The binder, an antibody Fv, covers a surface of helix, strand and loop on a DUF4031 domain-containing protein from Actinomycetes. This surface mixes the nonpolar side chains of tryptophan and leucine with the positive charges of arginine.

Target sequence: MTVYVDDMRRRANLTGRPARWSHLMADGPYAHDQLMQAALDLGLRPEWIQHEGTHREHFDVTETVRQCAIAAGIAEPISYPRQTGELLARKRITHLDTQETR

Starting design: VH: EVQLVQSGAEVKKPGASVKVSCKASGYLFTAFDISWVRQAPGQRLEWMGYIEPLSGDTKYNEKFTGRVTITRDTSASTAYMELSSLRSEDTAVYYCAREVVGMMEPPIIMLDYWGQGTLVTVSS VL: DIQMTQSPSSLSASVGDRVTITCRASQDINKYLNWYQQKPGKAPKLLLYYADKLDSGVPSRFSGSGSGTDYTLTISSLQPEDFATYFCQQSYSDPLTFGGGTKVEIK

Folding the sequences together gives this model.
Amino acid sequence: MTVYVDDMRRRANLTGRPARWSHLMADGPYAHDQLMQAALDLGLRPEWIQHEGTHREHFDVTETVRQCAIAAGIAEPISYPRQTGELLARKRITHLDTQETR
Amino acid sequence: EVQLVQSGAEVKKPGASVKVSCKASGYLFTAFDISWVRQAPGQRLEWMGYIEPLSGDTKYNEKFTGRVTITRDTSASTAYMELSSLRSEDTAVYYCAREVVGMMEPPIIMLDYWGQGTLVTVSS
Amino acid sequence: DIQMTQSPSSLSASVGDRVTITCRASQDINKYLNWYQQKPGKAPKLLLYYADKLDSGVPSRFSGSGSGTDYTLTISSLQPEDFATYFCQQSYSDPLTFGGGTKVEIK
Repeated sequence: MTVYVDDMRRRANLTGRPARWSHLMADGPYAHDQLMQAALDLGLRPEWIQHEGTHREHFDVTETVRQCAIAAGIAEPISYPRQTGELLARKRITHLDTQETR
Repeated sequence: EVQLVQSGAEVKKPGASVKVSCKASGYLFTAFDISWVRQAPGQRLEWMGYIEPLSGDTKYNEKFTGRVTITRDTSASTAYMELSSLRSEDTAVYYCAREVVGMMEPPIIMLDYWGQGTLVTVSS
Repeated sequence: DIQMTQSPSSLSASVGDRVTITCRASQDINKYLNWYQQKPGKAPKLLLYYADKLDSGVPSRFSGSGSGTDYTLTISSLQPEDFATYFCQQSYSDPLTFGGGTKVEIK
């Protein structure tokens, strides 16, 4: 599995409806396409992607979407900040290697 | 494609109850809240409440105090709205709609897909 | 509850006209405002969210603007399929509330 969702669950204060946010990310040579497909399977809008084309590329997801992604086998849970940071570090190295070989 | 398909029109007498169904397809049913919104003839849309299908938690507009109950069956990907103690002014088209929290800072609630509507007529 | 006031309640226009519809909230809603289109006998369809962002597949002739309490929907060149009723809706706080609508009719 190359799609991950962390457990940052940062509080966002909507008036009347508090929400918590986590990151949906992918790694590997097909990371962008796999992330996009996971987002579509979850009903997210493609235009909501953050930092597209970089190693930080992700979707922000609510706690409800996070739980559904894990239950459906669409994403593997990882821990914030440690496992998220390790993932981003690996993706940064792969991104730099791709740029150097061109 | 996302679809919300509602049960058919109903004719009720004052004092009765009505239960409208809303079957979701084309997305993970438990991933998004379902709102219920009604529209009386020639009137503005009125938000009635929502359900979080994963937890079953609900929130209601106080205007309908004690008369509305929203439920779901996750195995059937279906939400239900029941309105009791019907009055003639409850004659309306009742819609279910998918709630989406926009993935931006700050987050935004919107109703991006709607059912076809269910006409409920309350007449003596 | 946040009250939403739309103006005008109706208007007559011709194909090709520029149409402007306004929506006023009873308090600052900080751009937490959506726009919907509704044709007779049909469910509303989301057009814009967060005051000025187009929903996927919505034609670019639709645009939104505003902040605070005052918001505007503009149709730059009215098309035959745009004759409908338009509603604003605030998502700043529960209960979610809608404007009274603006009916756009053939002149």

Nothing here is measured: all structures and effects on binding are computed predictions. Residues are numbered sequentially along each chain, and those of the binder are marked VH or VL.

At the start, CDR-H1 and CDR-H2 lie against the target helix bearing T64, Q67 and C68, and CDR-H1 also reaches target L42 and G43. CDR-H3 spreads across target L14, W21 and W48. VH E99 and VL D94 form salt bridges with target R17, as VH D112 and VL D55 do with target R45. Each step makes one or more swaps in the baseline, the best design so far, and is judged against it.

## Step 1: VH 32

VH F32L leaves predicted affinity about the same, and the baseline stands. The phenylalanine in CDR-H1 rests against target L42 and G43. Leucine is smaller but still nonpolar; whether it makes the same contacts is unclear, because the variant cannot be placed reliably.

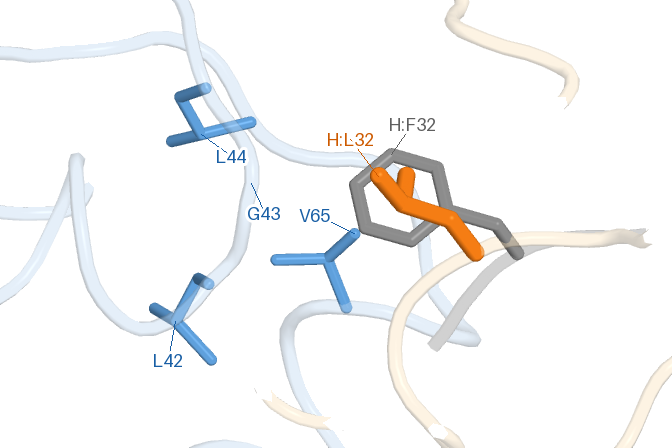
VH F32L near target L42, G43, L44 and V65, with the old side chain gray, the new one orange and target residues blue. Throughout, dashed lines are the polar contacts of just the one model drawn; the text goes by what most predictions agree on, which may be fewer bonds.

## Step 2: VH 50 and 99

Together, VH Y50V and E99L are predicted to weaken binding, so neither is kept. The tyrosine lies against target R17 while the glutamate pairs with its charge. The variant's position is uncertain, but aliphatic replacements offer that arginine neither a ring nor a countercharge, which may explain the loss.

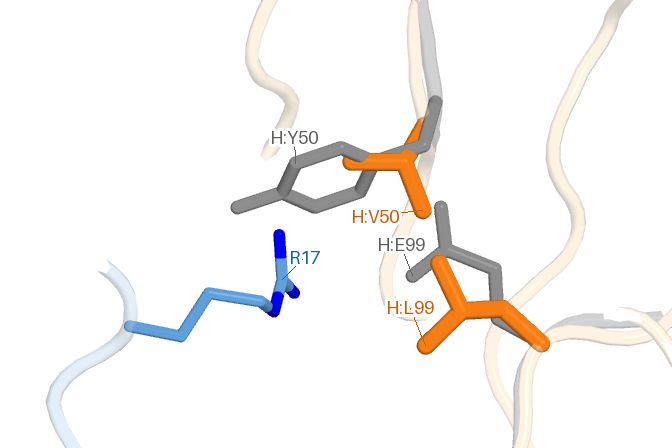
VH Y50V and E99L beside target R17.

## Step 3: VH 103 and 104

With VH M103L and M104I, predicted affinity increases, and both enter the baseline. Leucine preserves the contacts with target W21, D60, V61 and T62, while isoleucine reaches target W48 from a position that had no steady partner. VH F32 loses target L42, and VH D112 sits less closely against target R45. Branched side chains, less flexible than methionine, may settle more readily against the tryptophans.

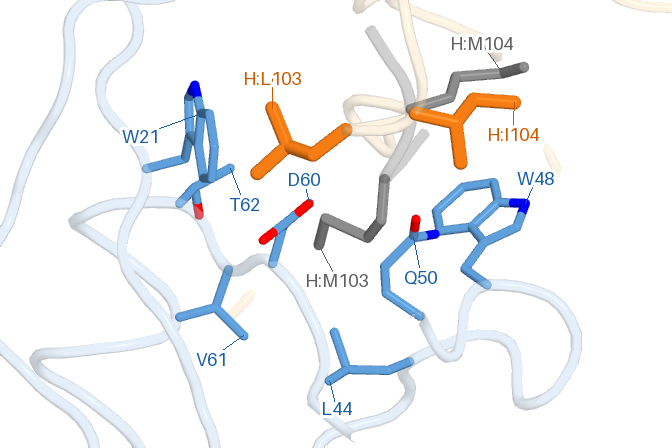
VH M103L and M104I among target W21, W48, D60, V61 and T62.

## Step 4: VH 99

VH E99R is predicted to weaken binding greatly and is discarded. It replaces the negative partner of target R17 with another positive charge. No dependable structure emerges, but a salt bridge turned into repulsion is a likely cause.

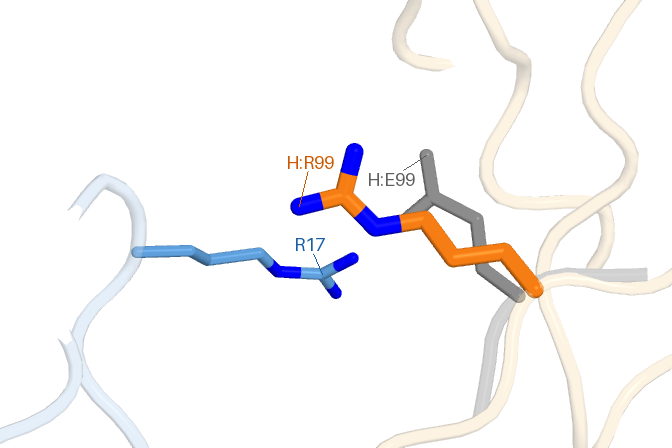
VH E99R beside target R17.

## Step 5: VH 30

Predicted affinity increases with VH T30A, which is carried forward. Threonine and alanine alike only graze target T64 and C68. Elsewhere, VL Y49 comes to rest against target W48, but the local contacts do not explain the gain.

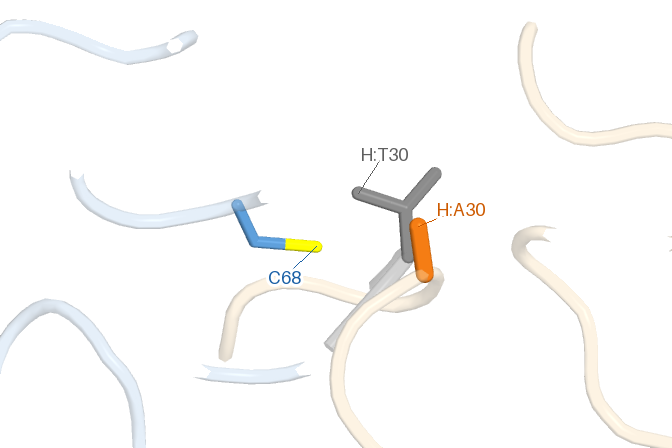
VH T30A near target C68.

## Step 6: VH 30 and VL 55

Combining VH A30Y with VL D55E sharply decreases predicted affinity, and both are dropped. The tyrosine presses against target C68, and the glutamate retains the salt bridge to target R45. VH P107 gains contact with target W21, while VL Y49 loses its packing against target W48. Added contact evidently need not improve a design, though this pair alone cannot show which swap does the harm.

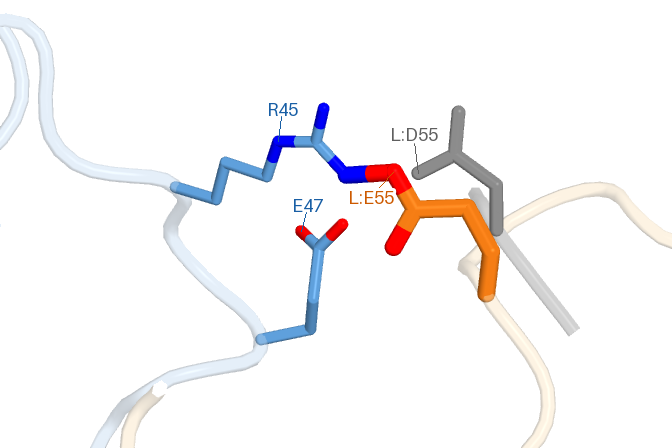
VL D55E with target R45 and E47.

## Step 7: VL 55

On its own, VL D55E is predicted to weaken binding, so aspartate stays. Either acid bridges to target R45 near the like charge of target E47, but VL Y49 again loses its packing against target W48. The extra methylene may disturb that neighboring fit. The steeper loss in step 6 suggests that tyrosine at VH 30 adds a cost there.

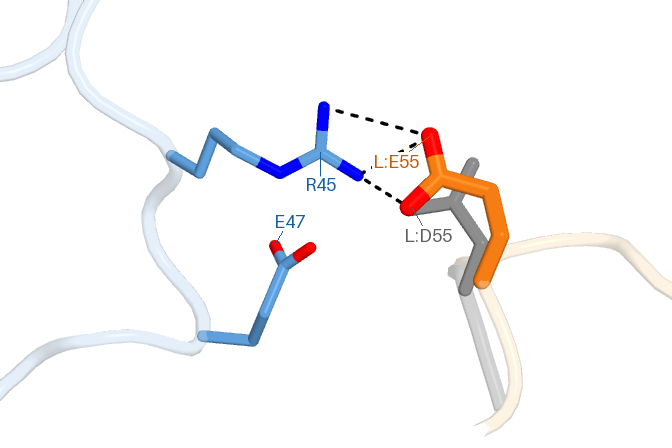
VL D55E beside target R45 and E47.

## Step 8: VH 103 and 112

A large decrease in predicted affinity follows VH L103G and D112N, which are rejected. Glycine removes the side chain lying against target W21, D60, V61 and T62, and asparagine removes the charge paired with target R45. Either loss could matter, and the variant has no reliable placement.

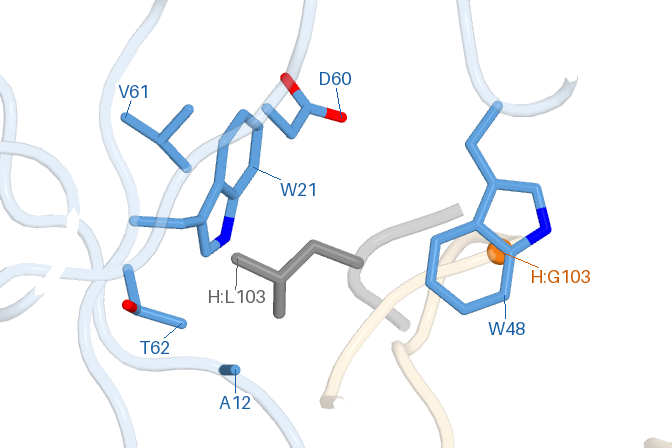
VH L103G, overlaid on the earlier design's pose, near target W21, D60, V61 and T62.

## Step 9: VH 98

VH R98S is predicted to weaken binding severely, leaving the baseline unchanged. The arginine sits near the like charge of target R45, yet it also donates a hydrogen bond to the backbone of target G43. Serine is probably too short to supply that bond, and the base of CDR-H3 may lose support, although the variant's binding geometry is unresolved.

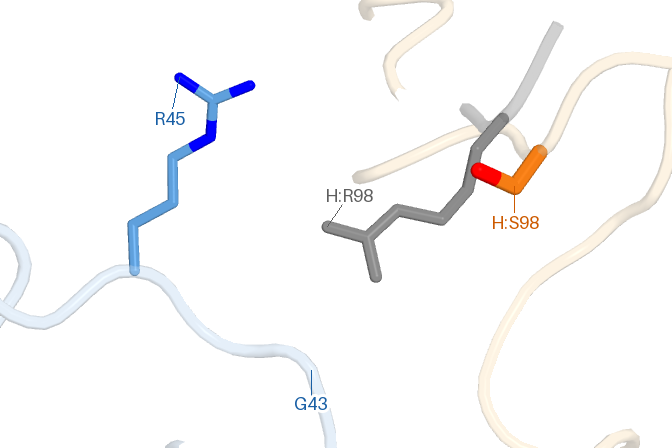
VH R98S near target G43 and R45.

## Step 10: VH 27 and 104

Predicted affinity decreases with VH Y27V and I104M, and neither is adopted. The tyrosine brushes target D41, L42 and G43, whereas valine brushes only G43. Methionine still meets target W48. Nearby, VH L28 loses target L42 and VH F32 loses target G43 and L44, suggesting that the tyrosine helps shape CDR-H1, though the methionine may share the blame.

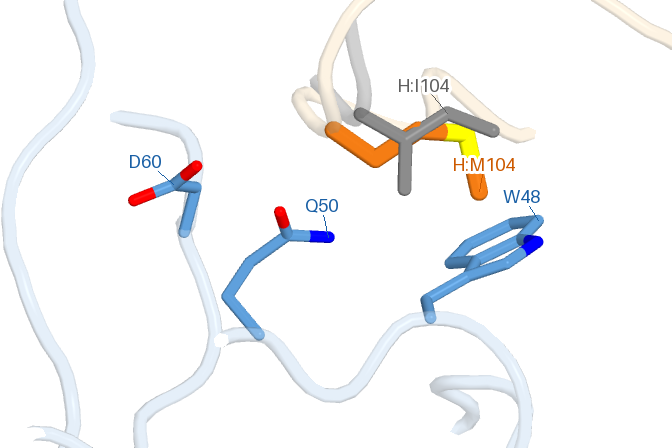
VH I104M with target W48, Q50 and D60.

## Step 11: VH 32 and 112

The pair VH F32I and D112E is predicted to weaken binding and is set aside. Phenylalanine spans target G43, L44 and V65, while isoleucine reaches only G43. Glutamate preserves the salt bridge to target R45, but VH R98 loses its hydrogen bond to target G43 and VH L28 parts from target L42. Either swap could be loosening this region.

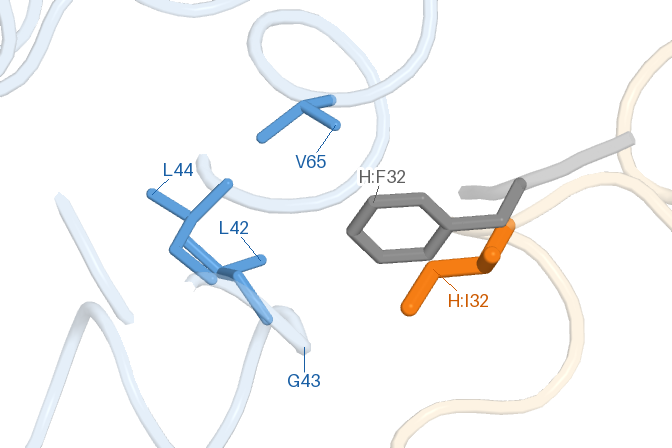
VH F32I near target L42, G43, L44 and V65.

## Step 12: VH 28

VH L28V is predicted to strengthen binding and joins the baseline. Valine keeps the contacts with target L42 and C68, and its backbone now forms a hydrogen bond with the backbone of L42. The shorter side chain plausibly lets the main chains approach each other.

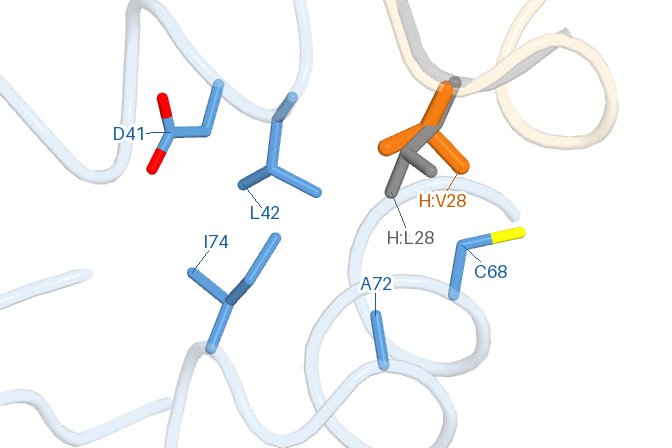
VH L28V among target D41, L42, C68, A72 and I74.

## Step 13: VH 50

With VH Y50W, predicted affinity decreases, so tyrosine remains. Both rings lie against target R17, as aromatic groups often do with arginine. The larger indole may fit less comfortably, but the contacts reveal no clear cause.

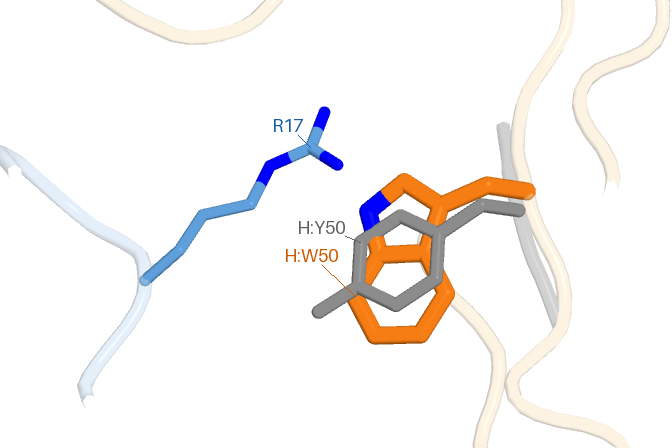
VH Y50W beside target R17.

## Step 14: VH 105 and VL 32

VH E105G and VL Y32H together increase predicted affinity, and both are kept. Neither new residue has a steady target contact, and of the old pair only the tyrosine skims target N13. Elsewhere, VH V101 gains target W21, VH I108 gains target W48 and VH M110 gains target R45. Meanwhile, VH L103 leaves target V61 and T62, and VL Y92 eases away from target T15. Glycine may let CDR-H3 settle differently, but its effect cannot be separated from that of histidine.

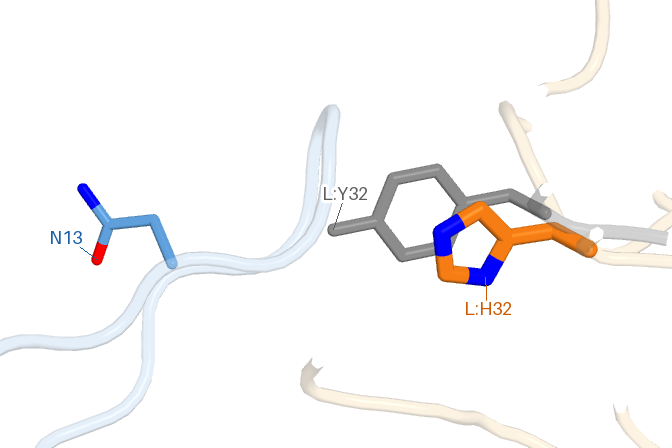
VL Y32H near target N13.

## Step 15: VH 54 and VL 92

Predicted affinity is essentially unchanged by VH L54F and VL Y92L, so the baseline holds. Phenylalanine covers target T64, Q67 and C68 just as leucine does. At VL 92, a light touch on target T15 extends to target L14. Both positions appear to tolerate an aromatic or an aliphatic side chain.

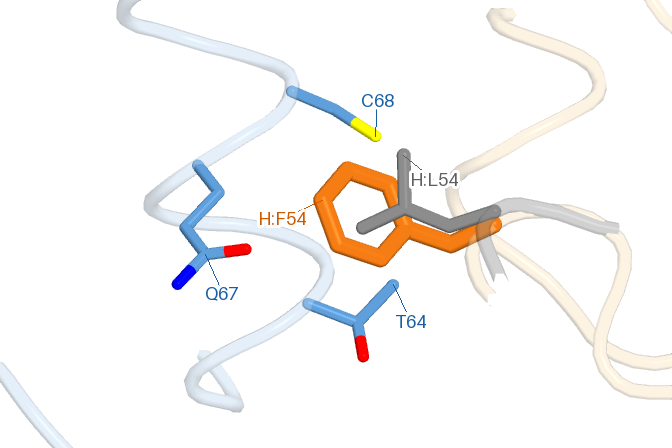
VH L54F against target T64, Q67 and C68.

## Step 16: VH 103 and 108

VH L103I with I108V is predicted to weaken binding, and the pair is dropped. VH 103 still touches target W21 and D60, and VH 108 still touches target W48. However, VH V100 loses target R45 and VH V101 loses target W21. Even conservative changes in branching and length seem able to shift neighbors in this loop.

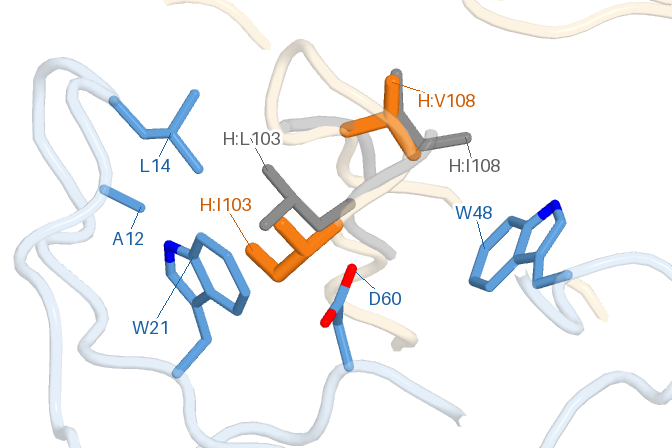
VH L103I and I108V among target A12, L14, W21, W48 and D60.

## Step 17: VH 100, 106 and 109

The combination of VH V100A, P106R and I109S is predicted to strengthen binding and becomes the baseline. Alanine keeps target W48 but gives up R45, serine keeps target L14 but gives up R17, and arginine, like the proline before it, has no steady partner. VH I108 also loses target W48, and VH M110 loses target R45. These losses do not explain the gain; perhaps less nonpolar bulk around the target arginines suits their salt bridges.

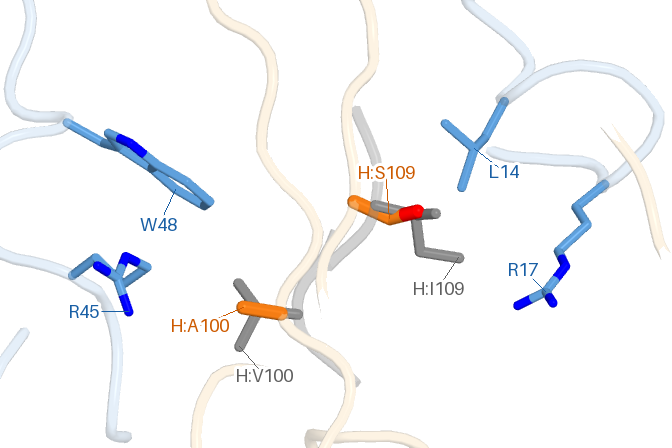
VH V100A and I109S with target L14, R17, R45 and W48.

## Step 18: VH 27, 31 and 50

Predicted affinity decreases steeply with VH Y27D, A31S and Y50F, and none is retained. Aspartate lies more firmly against target G43 than tyrosine does. Serine keeps target C68, loses V65 and hydrogen-bonds to the backbone of L42, while phenylalanine stays against target R17. VH E52 gains a hydrogen bond to target T64, and VH I108 regains target W48.

Against this, VH V28 loses both its backbone bond and its packing with target L42, VH F32 leaves target G43, and VH R98 nears the like charge of target R45. The new bonds may come at the expense of a better CDR-H1 arrangement, though no single swap can be blamed.

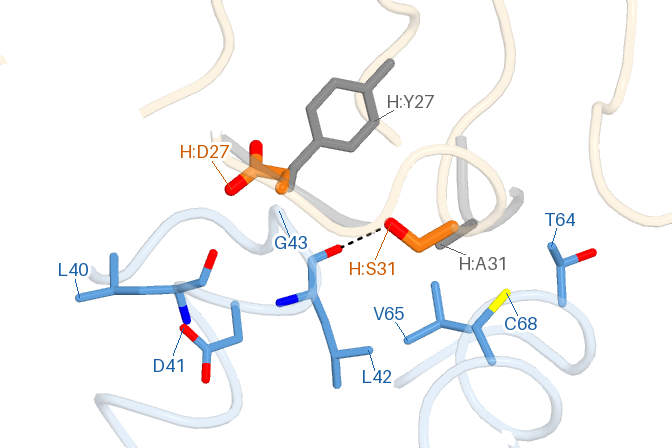
VH A31S and Y27D near target L42, G43, T64, V65 and C68.

## The resulting design

The best design is the baseline from step 17, with a predicted affinity far above that of the start. It carries VH L28V, T30A, V100A, M103L, M104I, E105G, P106R and I109S, together with VL Y32H.

Final design: VH: EVQLVQSGAEVKKPGASVKVSCKASGYVFAAFDISWVRQAPGQRLEWMGYIEPLSGDTKYNEKFTGRVTITRDTSASTAYMELSSLRSEDTAVYYCAREAVGLIGRPISMLDYWGQGTLVTVSS VL: DIQMTQSPSSLSASVGDRVTITCRASQDINKHLNWYQQKPGKAPKLLLYYADKLDSGVPSRFSGSGSGTDYTLTISSLQPEDFATYFCQQSYSDPLTFGGGTKVEIK

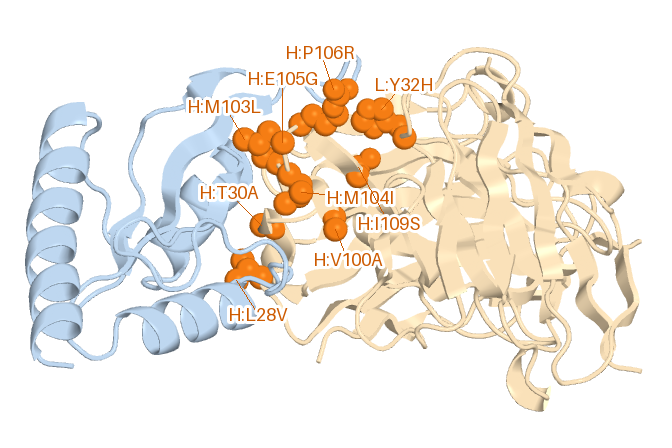
The final complex, with the target pale blue, the binder pale orange and side chains that differ from the start as orange spheres.

The predictions favor acidic partners for the target's arginines: VH E99 and VL D94 for target R17, with VH Y50 alongside, and VH D112 and VL D55 for target R45. Around the tryptophans they favor well-fitted nonpolar side chains. VH V101 and L103 meet target W21, while VH A100, I104 and M110 surround target W48, which also hydrogen-bonds to VL Y49. VH P107 covers the target loop from A12 to L14.

At target L42, G43 and the neighboring helix, the favored design has compact residues at VH 28, 30 and 31 and nonpolar cover from VH F32 and L54. VH V28 and R98 hold the target backbone through hydrogen bonds.

The predictions disfavor reversing the charge at VH 99, shortening VH R98 to serine, lengthening the acid at VL 55 and enlarging VH Y50 to tryptophan. Combined swaps also caution against bulk at VH 30, loss of the ring at VH 27, and removing or rebranching the leucine at VH 103. Positions that scarcely touch this target still deserve attention, since several predicted gains involve them, and any new contact should be weighed against those it displaces.